Minibinder design against a bacterial CoA-binding domain-containing protein

The binder covers a surface of this CoA-binding domain-containing protein that has two chemical characters. On one side is a polar loop with neighbouring arginines. On the other is the start of a helix, where a glutamate sits among nonpolar side chains.

Target sequence: MPSIAIVGASRDRTKYGNKAVRAFIQGGWTVYPVNRRENEIEGLQAYPGIGDIPGPVDRISLYVPPEVGITMLEDIALKNPSEFFLNPGSESPALVAVAKRLGMKPILACSIVNIGLRPDMFPDA

Starting binder sequence: MMTRDELYERLEPYIAERLREEFGPGSEEDVDDYLQVLPPLDDDDEASFRAAKAAIDAVIERRAQ

The two are predicted to dock like this:
């Protein structure tokens, strides 16, 4: 069963970081929500940082602004995911440059669409 | 010693005001995204608050460039 860390996961169902959690649960993935404040998101244990996730992760997907995401890139590289996604609103040229310098190949795409689902399938309520 | 929730509650108005000052009205809706950069708590409440403000300031300055 594939695993994903959703960085910037949220309890707010209007946000894409929440829709992603619900989408990947529906897709049959093991989901690790990452949020520094929340302990639980959509019934799942949330982790304050990427390094707190037990064991390896196949995919890491960013849902934070690039100025925030850039502070997390060393931890992401250390976790060494098979795939690293930058969703719309989470990428910038500076962030992409640092990610590549750390040896990653970021994929600039919507993670939900990548698994064949659509964000509008996951209601705000 | 301050809890994580207490630190975050003190920082929310600081982050909101910094965002409004730098990026205008409405930008404070991003506060939760900036809480994601906060360092772990220290046993010294004042040190925790200072480190958190510094992390927030650095990220906001990066966005402003």
């Amino acid at each position: 069963m594939p695993s994903i860390a959703i960085v910037g996961a949220s309890r707010d169902r209007t946000k894409y970081g929440n829709k992603a959690v619900r989408a990947f649960i529906q897709g049959g993935w093991t989901v690790y929500p990452v949020n520094r404040r929340e302990n639980e998101i959509e019934g799942l244990q949330a982790y304050p940082g990427i390094g707190d996730i037990p064991g390896p992760v196949d995919r890491i997907s960013l849902y934070v602004p690039p100025e925030v995401g850039i502070t997390m890139l060393e931890d992401i590289a250390l976790k060494n995911p098979s795939e690293f996604f930058l969703n719309p609103g989470s990428e910038s040229p500076a962030l992409v440059a640092v990610a590549k310098r750390l040896g990653m190949k970021p994929i600039l795409a919507c993670s939900i669409v990548n698994i064949g689902l659509r964000p509008d399938m996951f209601p705000d309520a | 010693m301050m809890t994580r929730d207490e630190l975050y509650e003190r920082l929310e108005p600081y982050i909101a005001e910094r965002l409004r000052e730098e990026f205008g009205p409405g930008s404070e809706e991003d506060v939760d995204d900036y809480l994601q950069v906060l360092p772990p708590l220290d046993d010294d409440d004042e040190a925790s608050f200072r480190a958190a403000k510094a992390a927030i300031d650095a990220v906001i300055e990066r966005r402003a460039q």

In the starting design, binder helix 1 faces the loop: Y8 lies against target R36 and R37, and E12 forms a salt bridge with target R37. Binder Q36 in helix 2 and L38 in the following loop both hydrogen-bond to target R36. Binder Y34 and V37 in helix 2, with V59, R62 and R63 in helix 3, cover the patch formed by target E67, V68 and I70.

All structures and binding effects here are computed judgements of a modelled interface, not measurements. Each trial mutates the incumbent, meaning the best design so far, and is compared with it.

Trial 1. Incorporating Y8E+D32S+D33I is predicted to reduce affinity. In the incumbent, binder Y8 rests on the target's arginine pair and hydrogen-bonds to the backbone of target R36, while D32 grazes target R37 and D33 lies against target P65. The variant cannot be placed reliably, so its contacts are unknown and no single mutation can be blamed. The starting design stays.

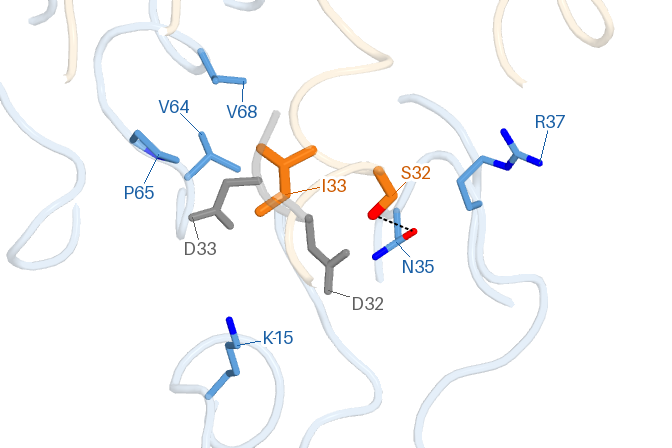
Binder mutations D33I and D32S, with old side chains in gray, new ones in orange, and target K15, N35, R37, V64, P65 and V68 in blue. Here and below, any dashes link polar atoms that lie close in one sampled model; a bond that most other predictions lack is treated as absent in the text.

Trial 2. With Y8W+Q36T+P40Y, the binder is predicted to hold the target far less tightly. All three original residues sit by target R36, and binder Q36 also touches target N35. No dependable binding position emerges for the variant. Larger rings and a branched threonine may crowd this region, but their effects cannot be separated, and none is kept.

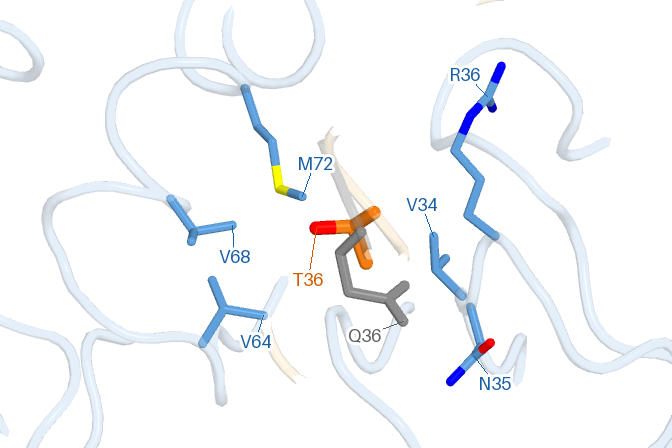
Q36T, with the variant laid onto the earlier design's pose, beside target V34, N35, R36, V64, V68 and M72.

Trial 3. In predicted binding, the L38V variant is greatly improved. Leucine and valine at this binder loop position make the same backbone hydrogen bond to target R36, and binder R63 loses its salt bridge to target E67, so the contacts do not explain the gain. A compact, beta-branched side chain may favor a loop shape that suits the target. This variant becomes the incumbent.

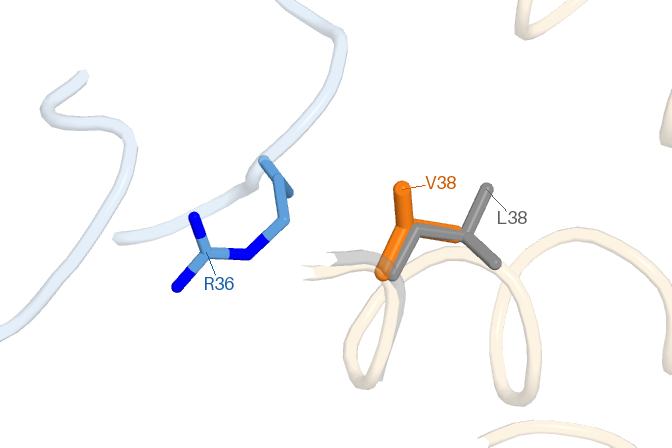
L38V beside target R36.

Trial 4. In a word, the prediction for D30E is neutral. Neither aspartate nor the longer glutamate makes a lasting target contact from this helix 2 position, and the charge is the same. The incumbent keeps D30.

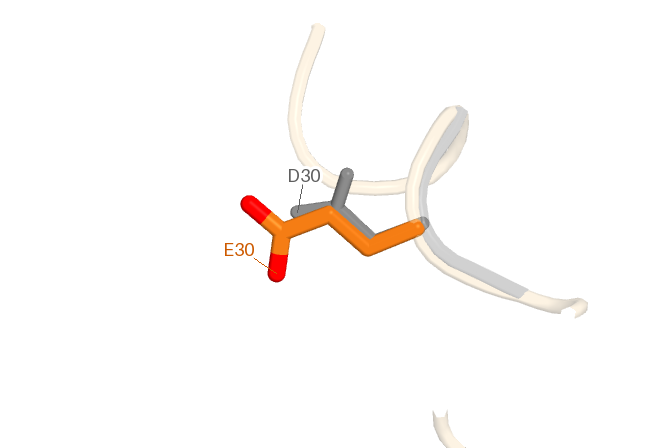
D30E, with no target residue close enough to draw.

Trial 5. Incorporating V38Y is expected to reduce affinity sharply. Tyrosine lies against target R36, but the backbone hydrogen bond that valine makes to that residue disappears. Aromatic rings often pair well with arginine, yet here the bulk may distort the binder loop. V38 stays.

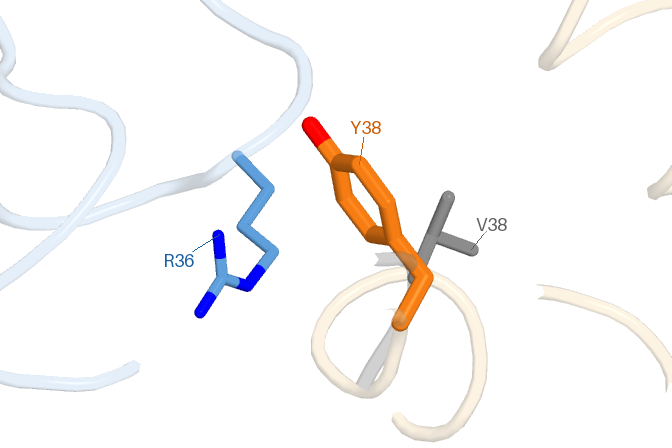
V38Y next to target R36.

Trial 6. With P39Q, the modelled binder appears to bind much less tightly. Both residues only brush target R36, so direct contacts do not account for the loss. Proline restricts the backbone, and glutamine may leave this binder loop too flexible. The incumbent retains P39.

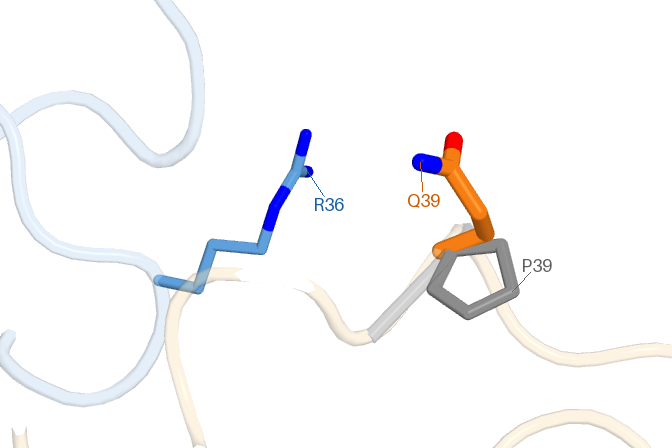
P39Q alongside target R36.

Trial 7. Binding-wise, the R63H variant is predicted to be severely impaired. Histidine in helix 3 keeps arginine's contact with target E67 and adds a hydrogen bond, while binder R62 gains one to that glutamate's backbone. However, binder Y34 no longer packs against target E67, and binder R62 leaves target I70. The new bonds may be poor compensation for lost packing and less positive charge beside the glutamate. R63 stays.

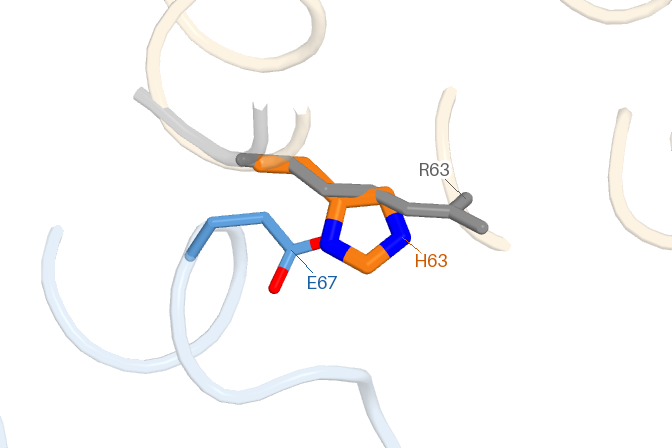
R63H beside target E67.

Trial 8. Summed up in a word, the computed effect of E29K is neutral. Either side chain in helix 2 only skims target K15, probably too lightly for the charge reversal to matter. The mutation is not carried forward.

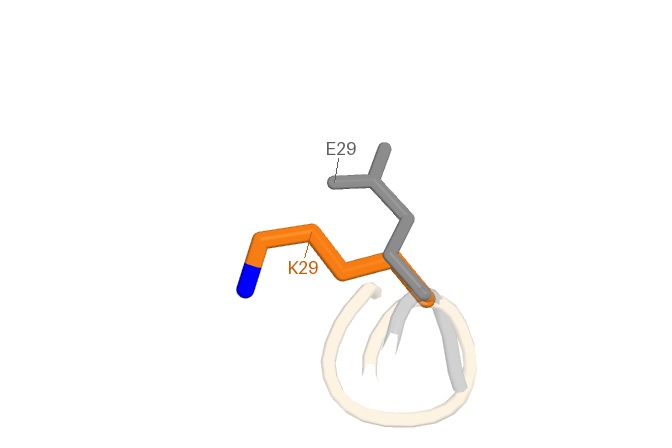
E29K, with no target residue near enough to show.

Trial 9. Incorporating V38F+S48A is predicted to cut affinity substantially. Phenylalanine keeps the backbone hydrogen bond to target R36 and adds packing there, while binder position 48 in helix 3 has no steady contact either way. Binder R63 regains its salt bridge to target E67, but binder R62 loses its packing against target E67 and I70. The resemblance to V38Y suggests that a ring at 38 is unwelcome even when the hydrogen bond survives, although S48A may contribute. The incumbent stands.

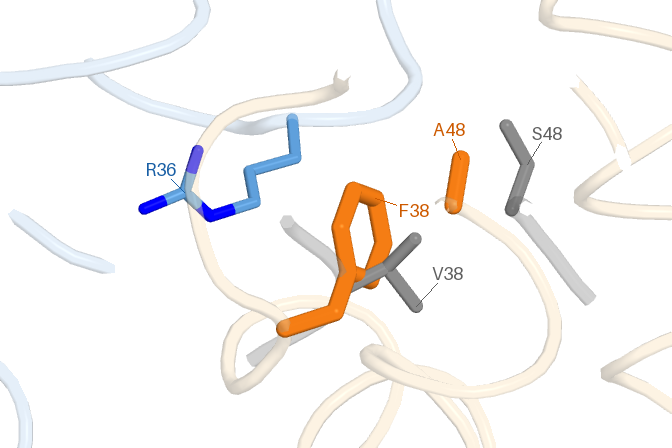
V38F and S48A, shown with target R36.

Trial 10. With Q36I+V38F, the binder is expected to bind far less tightly. In the incumbent, both positions hydrogen-bond to target R36, and Q36 also rests against target N35. The variant has no reliable placement to compare. The result fits a penalty for bulk at binder position 38, but isoleucine's share is unknown. Both mutations are dropped.

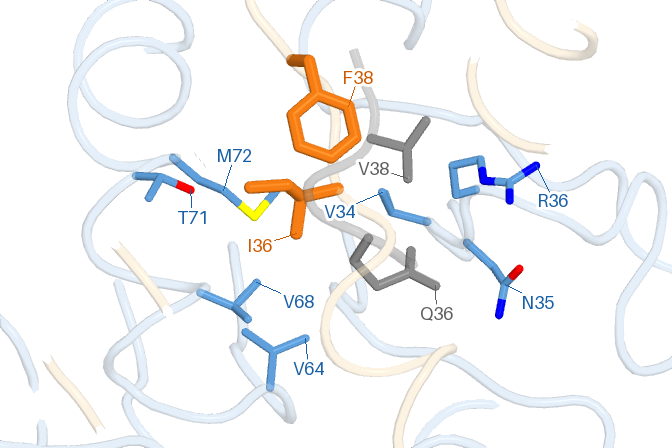
Q36I and V38F among target V34, N35, R36, V64, V68, T71 and M72.

Trial 11. In computed binding, the Y8F+R63D variant is heavily impaired. Phenylalanine preserves tyrosine's packing against target R36 and R37, and aspartate still touches target E67. Binder R62 gains a salt bridge to that glutamate but leaves target I70, and binder Y34 loses both its hydrogen bond and its packing with target E67. An acid beside an acid plausibly unsettles this patch, though neither mutation is tested alone. Neither is kept.

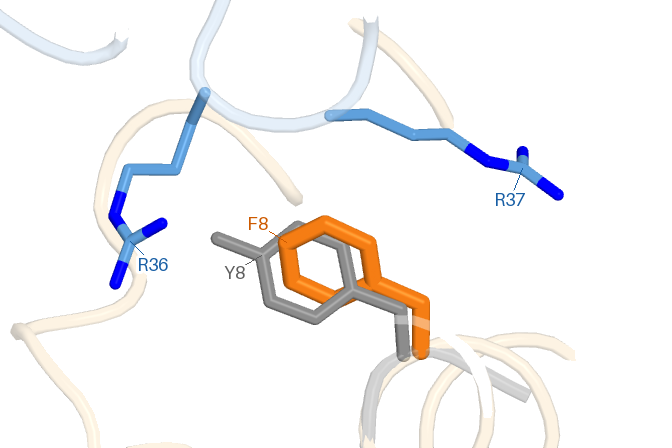
Y8F beside target R36 and R37.

Trial 12. In brief, the prediction for D33Y+L35E+Q36D is much worse. In the incumbent's helix 2, D33 meets target P65, L35 grazes the target's arginine pair, and Q36 engages target N35 and R36. New acids might seem suited to nearby arginines, but the variant finds no convincing position on the target, leaving the cause unresolved. The incumbent is unchanged.

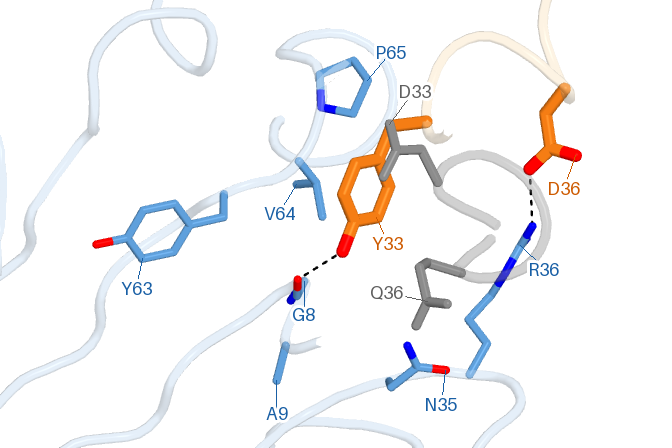
D33Y and Q36D with target G8, A9, N35, R36, Y63, V64 and P65.

Trial 13. Incorporating L35A+R62A is not expected to alter affinity appreciably. Binder position 35 remains a marginal contact. Alanine at 62 gives up arginine's packing against target E67 and I70, keeping only a faint touch on the glutamate, while binder Y34 gains contact with target P65. Both long side chains seem dispensable here, but without a gain the incumbent stays.

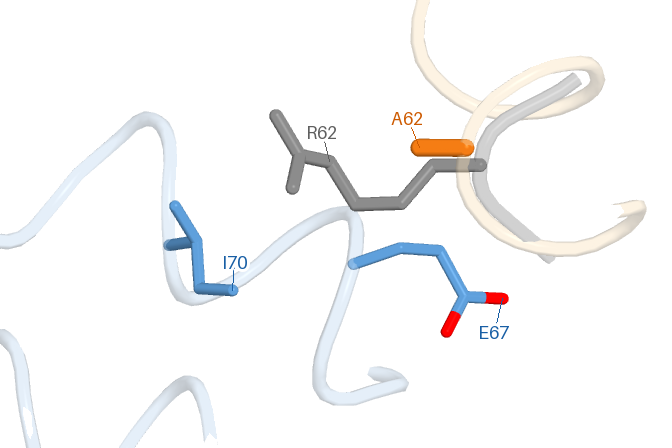
R62A near target E67 and I70.

Trial 14. With P13A+Q36F+F49L, the modelled binder appears to bind more tightly. Phenylalanine at 36 gives up glutamine's hydrogen bond to the backbone of target R36, but keeps its own backbone bond to that residue and the contact with target N35. It also reaches target V7, G8, V34, V64, V68 and M72, a largely nonpolar pocket well suited to a ring. Binder positions 13 and 49, in helices 1 and 3, make no steady target contact. Elsewhere, binder R4 and D5 gain polar links to target R37, binder D30 meets target P65, and binder R62 loses its packing. Pocket filling is the likeliest cause, though this trial does not isolate it. All three mutations enter the incumbent.

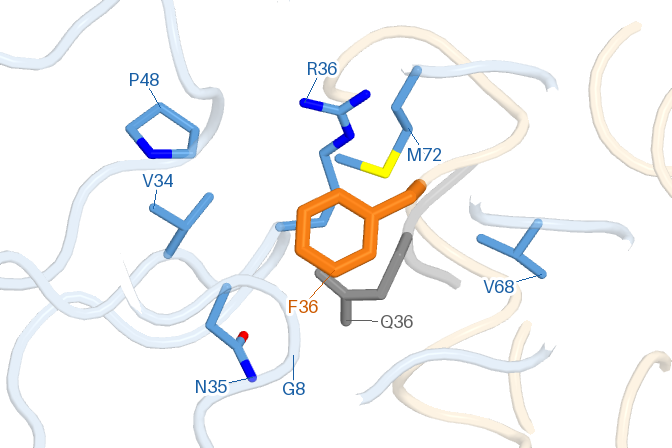
Q36F among target G8, V34, N35, R36, P48, V68 and M72.

Trial 15. Binding-wise, the E21R variant is predicted to be improved. This helix 1 position has no lasting target contact before or after, so the contacts offer no explanation. An indirect effect on the binder's fold or overall charge is possible. R21 joins the incumbent.

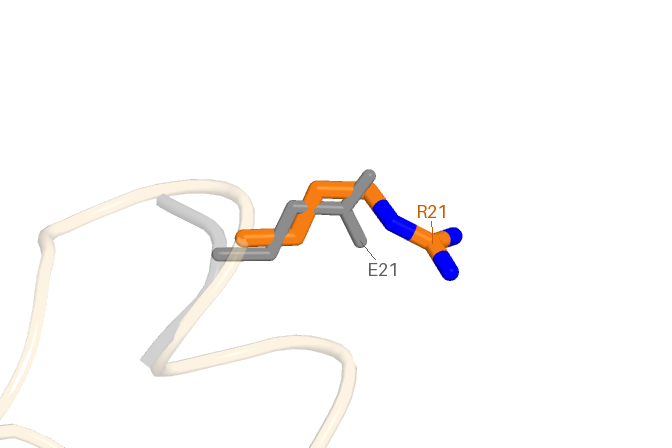
E21R, with no target residue within drawing range.

Trial 16. Put briefly, the computed verdict on F36I is far worse. Isoleucine retains the backbone hydrogen bond to target R36, but of the ring's packing partners only target M72 remains. Added packing by binder Y8, Y34 and V37 does not make up the difference. This single mutation suggests that being hydrophobic is not enough, and that the pocket needs the ring's reach and shape. F36 stays.

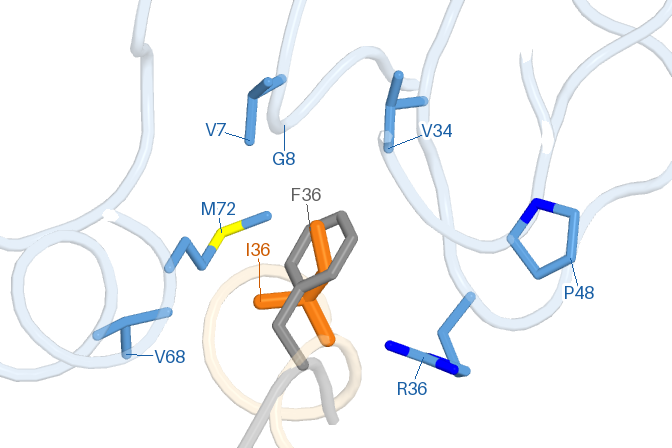
F36I with target V7, G8, V34, R36, P48, V68 and M72.

Trial 17. Incorporating R21E+V59A is predicted to leave affinity about the same. Binder position 21 returns to glutamate, still without a steady contact, and alanine in helix 3 loosens valine's contact with target E67. Binder Y8 and P39 gain hydrogen bonds to target R36, while binder R4 loses one to target R37. Since E21R helps on its own, V59A may be offsetting its reversal. The incumbent stands.

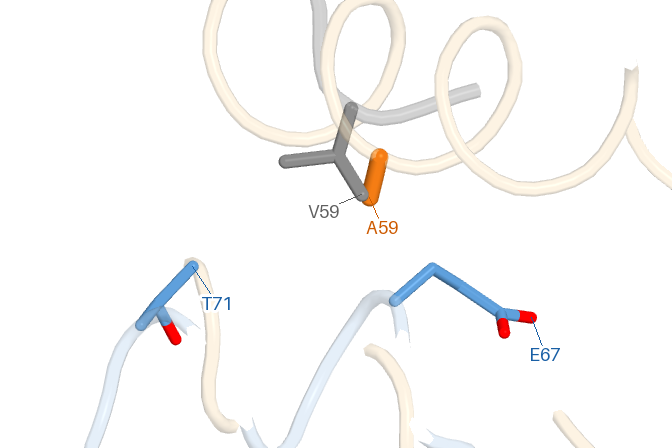
V59A near target E67 and T71.

Trial 18. With V59A+E61R, the binder is predicted to bind more tightly. A59 again only grazes target E67, and position 61, also in binder helix 3, makes no steady contact either way. As in trial 17, binder Y8 gains a hydrogen bond to target R36, binder V37 settles against target V68, and binder R4 loses both a hydrogen bond and a like-charge approach to target R37. The smaller alanine may let the binder reseat, although binder D32 now nears the similarly charged target E38, and binder F36 loses touch with target V7. The credit cannot be divided, and both mutations are kept.

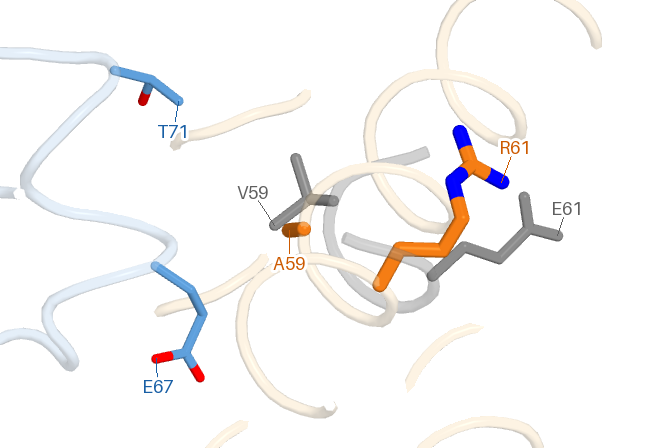
V59A and E61R, shown with target E67 and T71.

The best design overall is the trial 18 variant, which carries P13A+E21R+Q36F+L38V+F49L+V59A+E61R. Its predicted binding is far better than that of the starting design, and its interface is modelled with confidence.

Final binder sequence: MMTRDELYERLEAYIAERLRREFGPGSEEDVDDYLFVVPPLDDDDEASLRAAKAAIDAAIRRRAQ

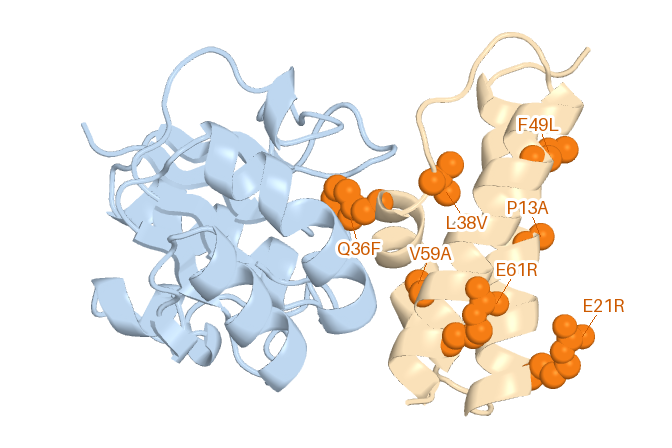
The whole final complex, with the target in pale blue, the binder in pale orange, and side chains that differ from the start as orange spheres.

Against this target, the predictions favor a ring in the nonpolar pocket followed by a compact loop. The clearest evidence is for phenylalanine at binder position 36, lying against target V34, V64, V68 and M72, and for valine at 38 and proline at 39, whose backbones hydrogen-bond to target R36.

Around that core, the favored design complements the target's charges. Binder D5, E9 and E12 form salt bridges with target R37, and binder Y8 engages both loop arginines, though none of these is tested alone. On the other side, binder Y34 and R63 hold target E67, and binder V37 covers target V68. Arginine at binder position 21 helps without direct contact, and alanine is acceptable at 59. Binder positions 29, 30, 35 and 62 tolerate the changes made in the neutral trials.

The predictions argue against isoleucine in place of the ring at binder position 36, aromatic bulk at 38, glutamine for the proline at 39, and histidine or, less certainly, aspartate for the arginine at 63.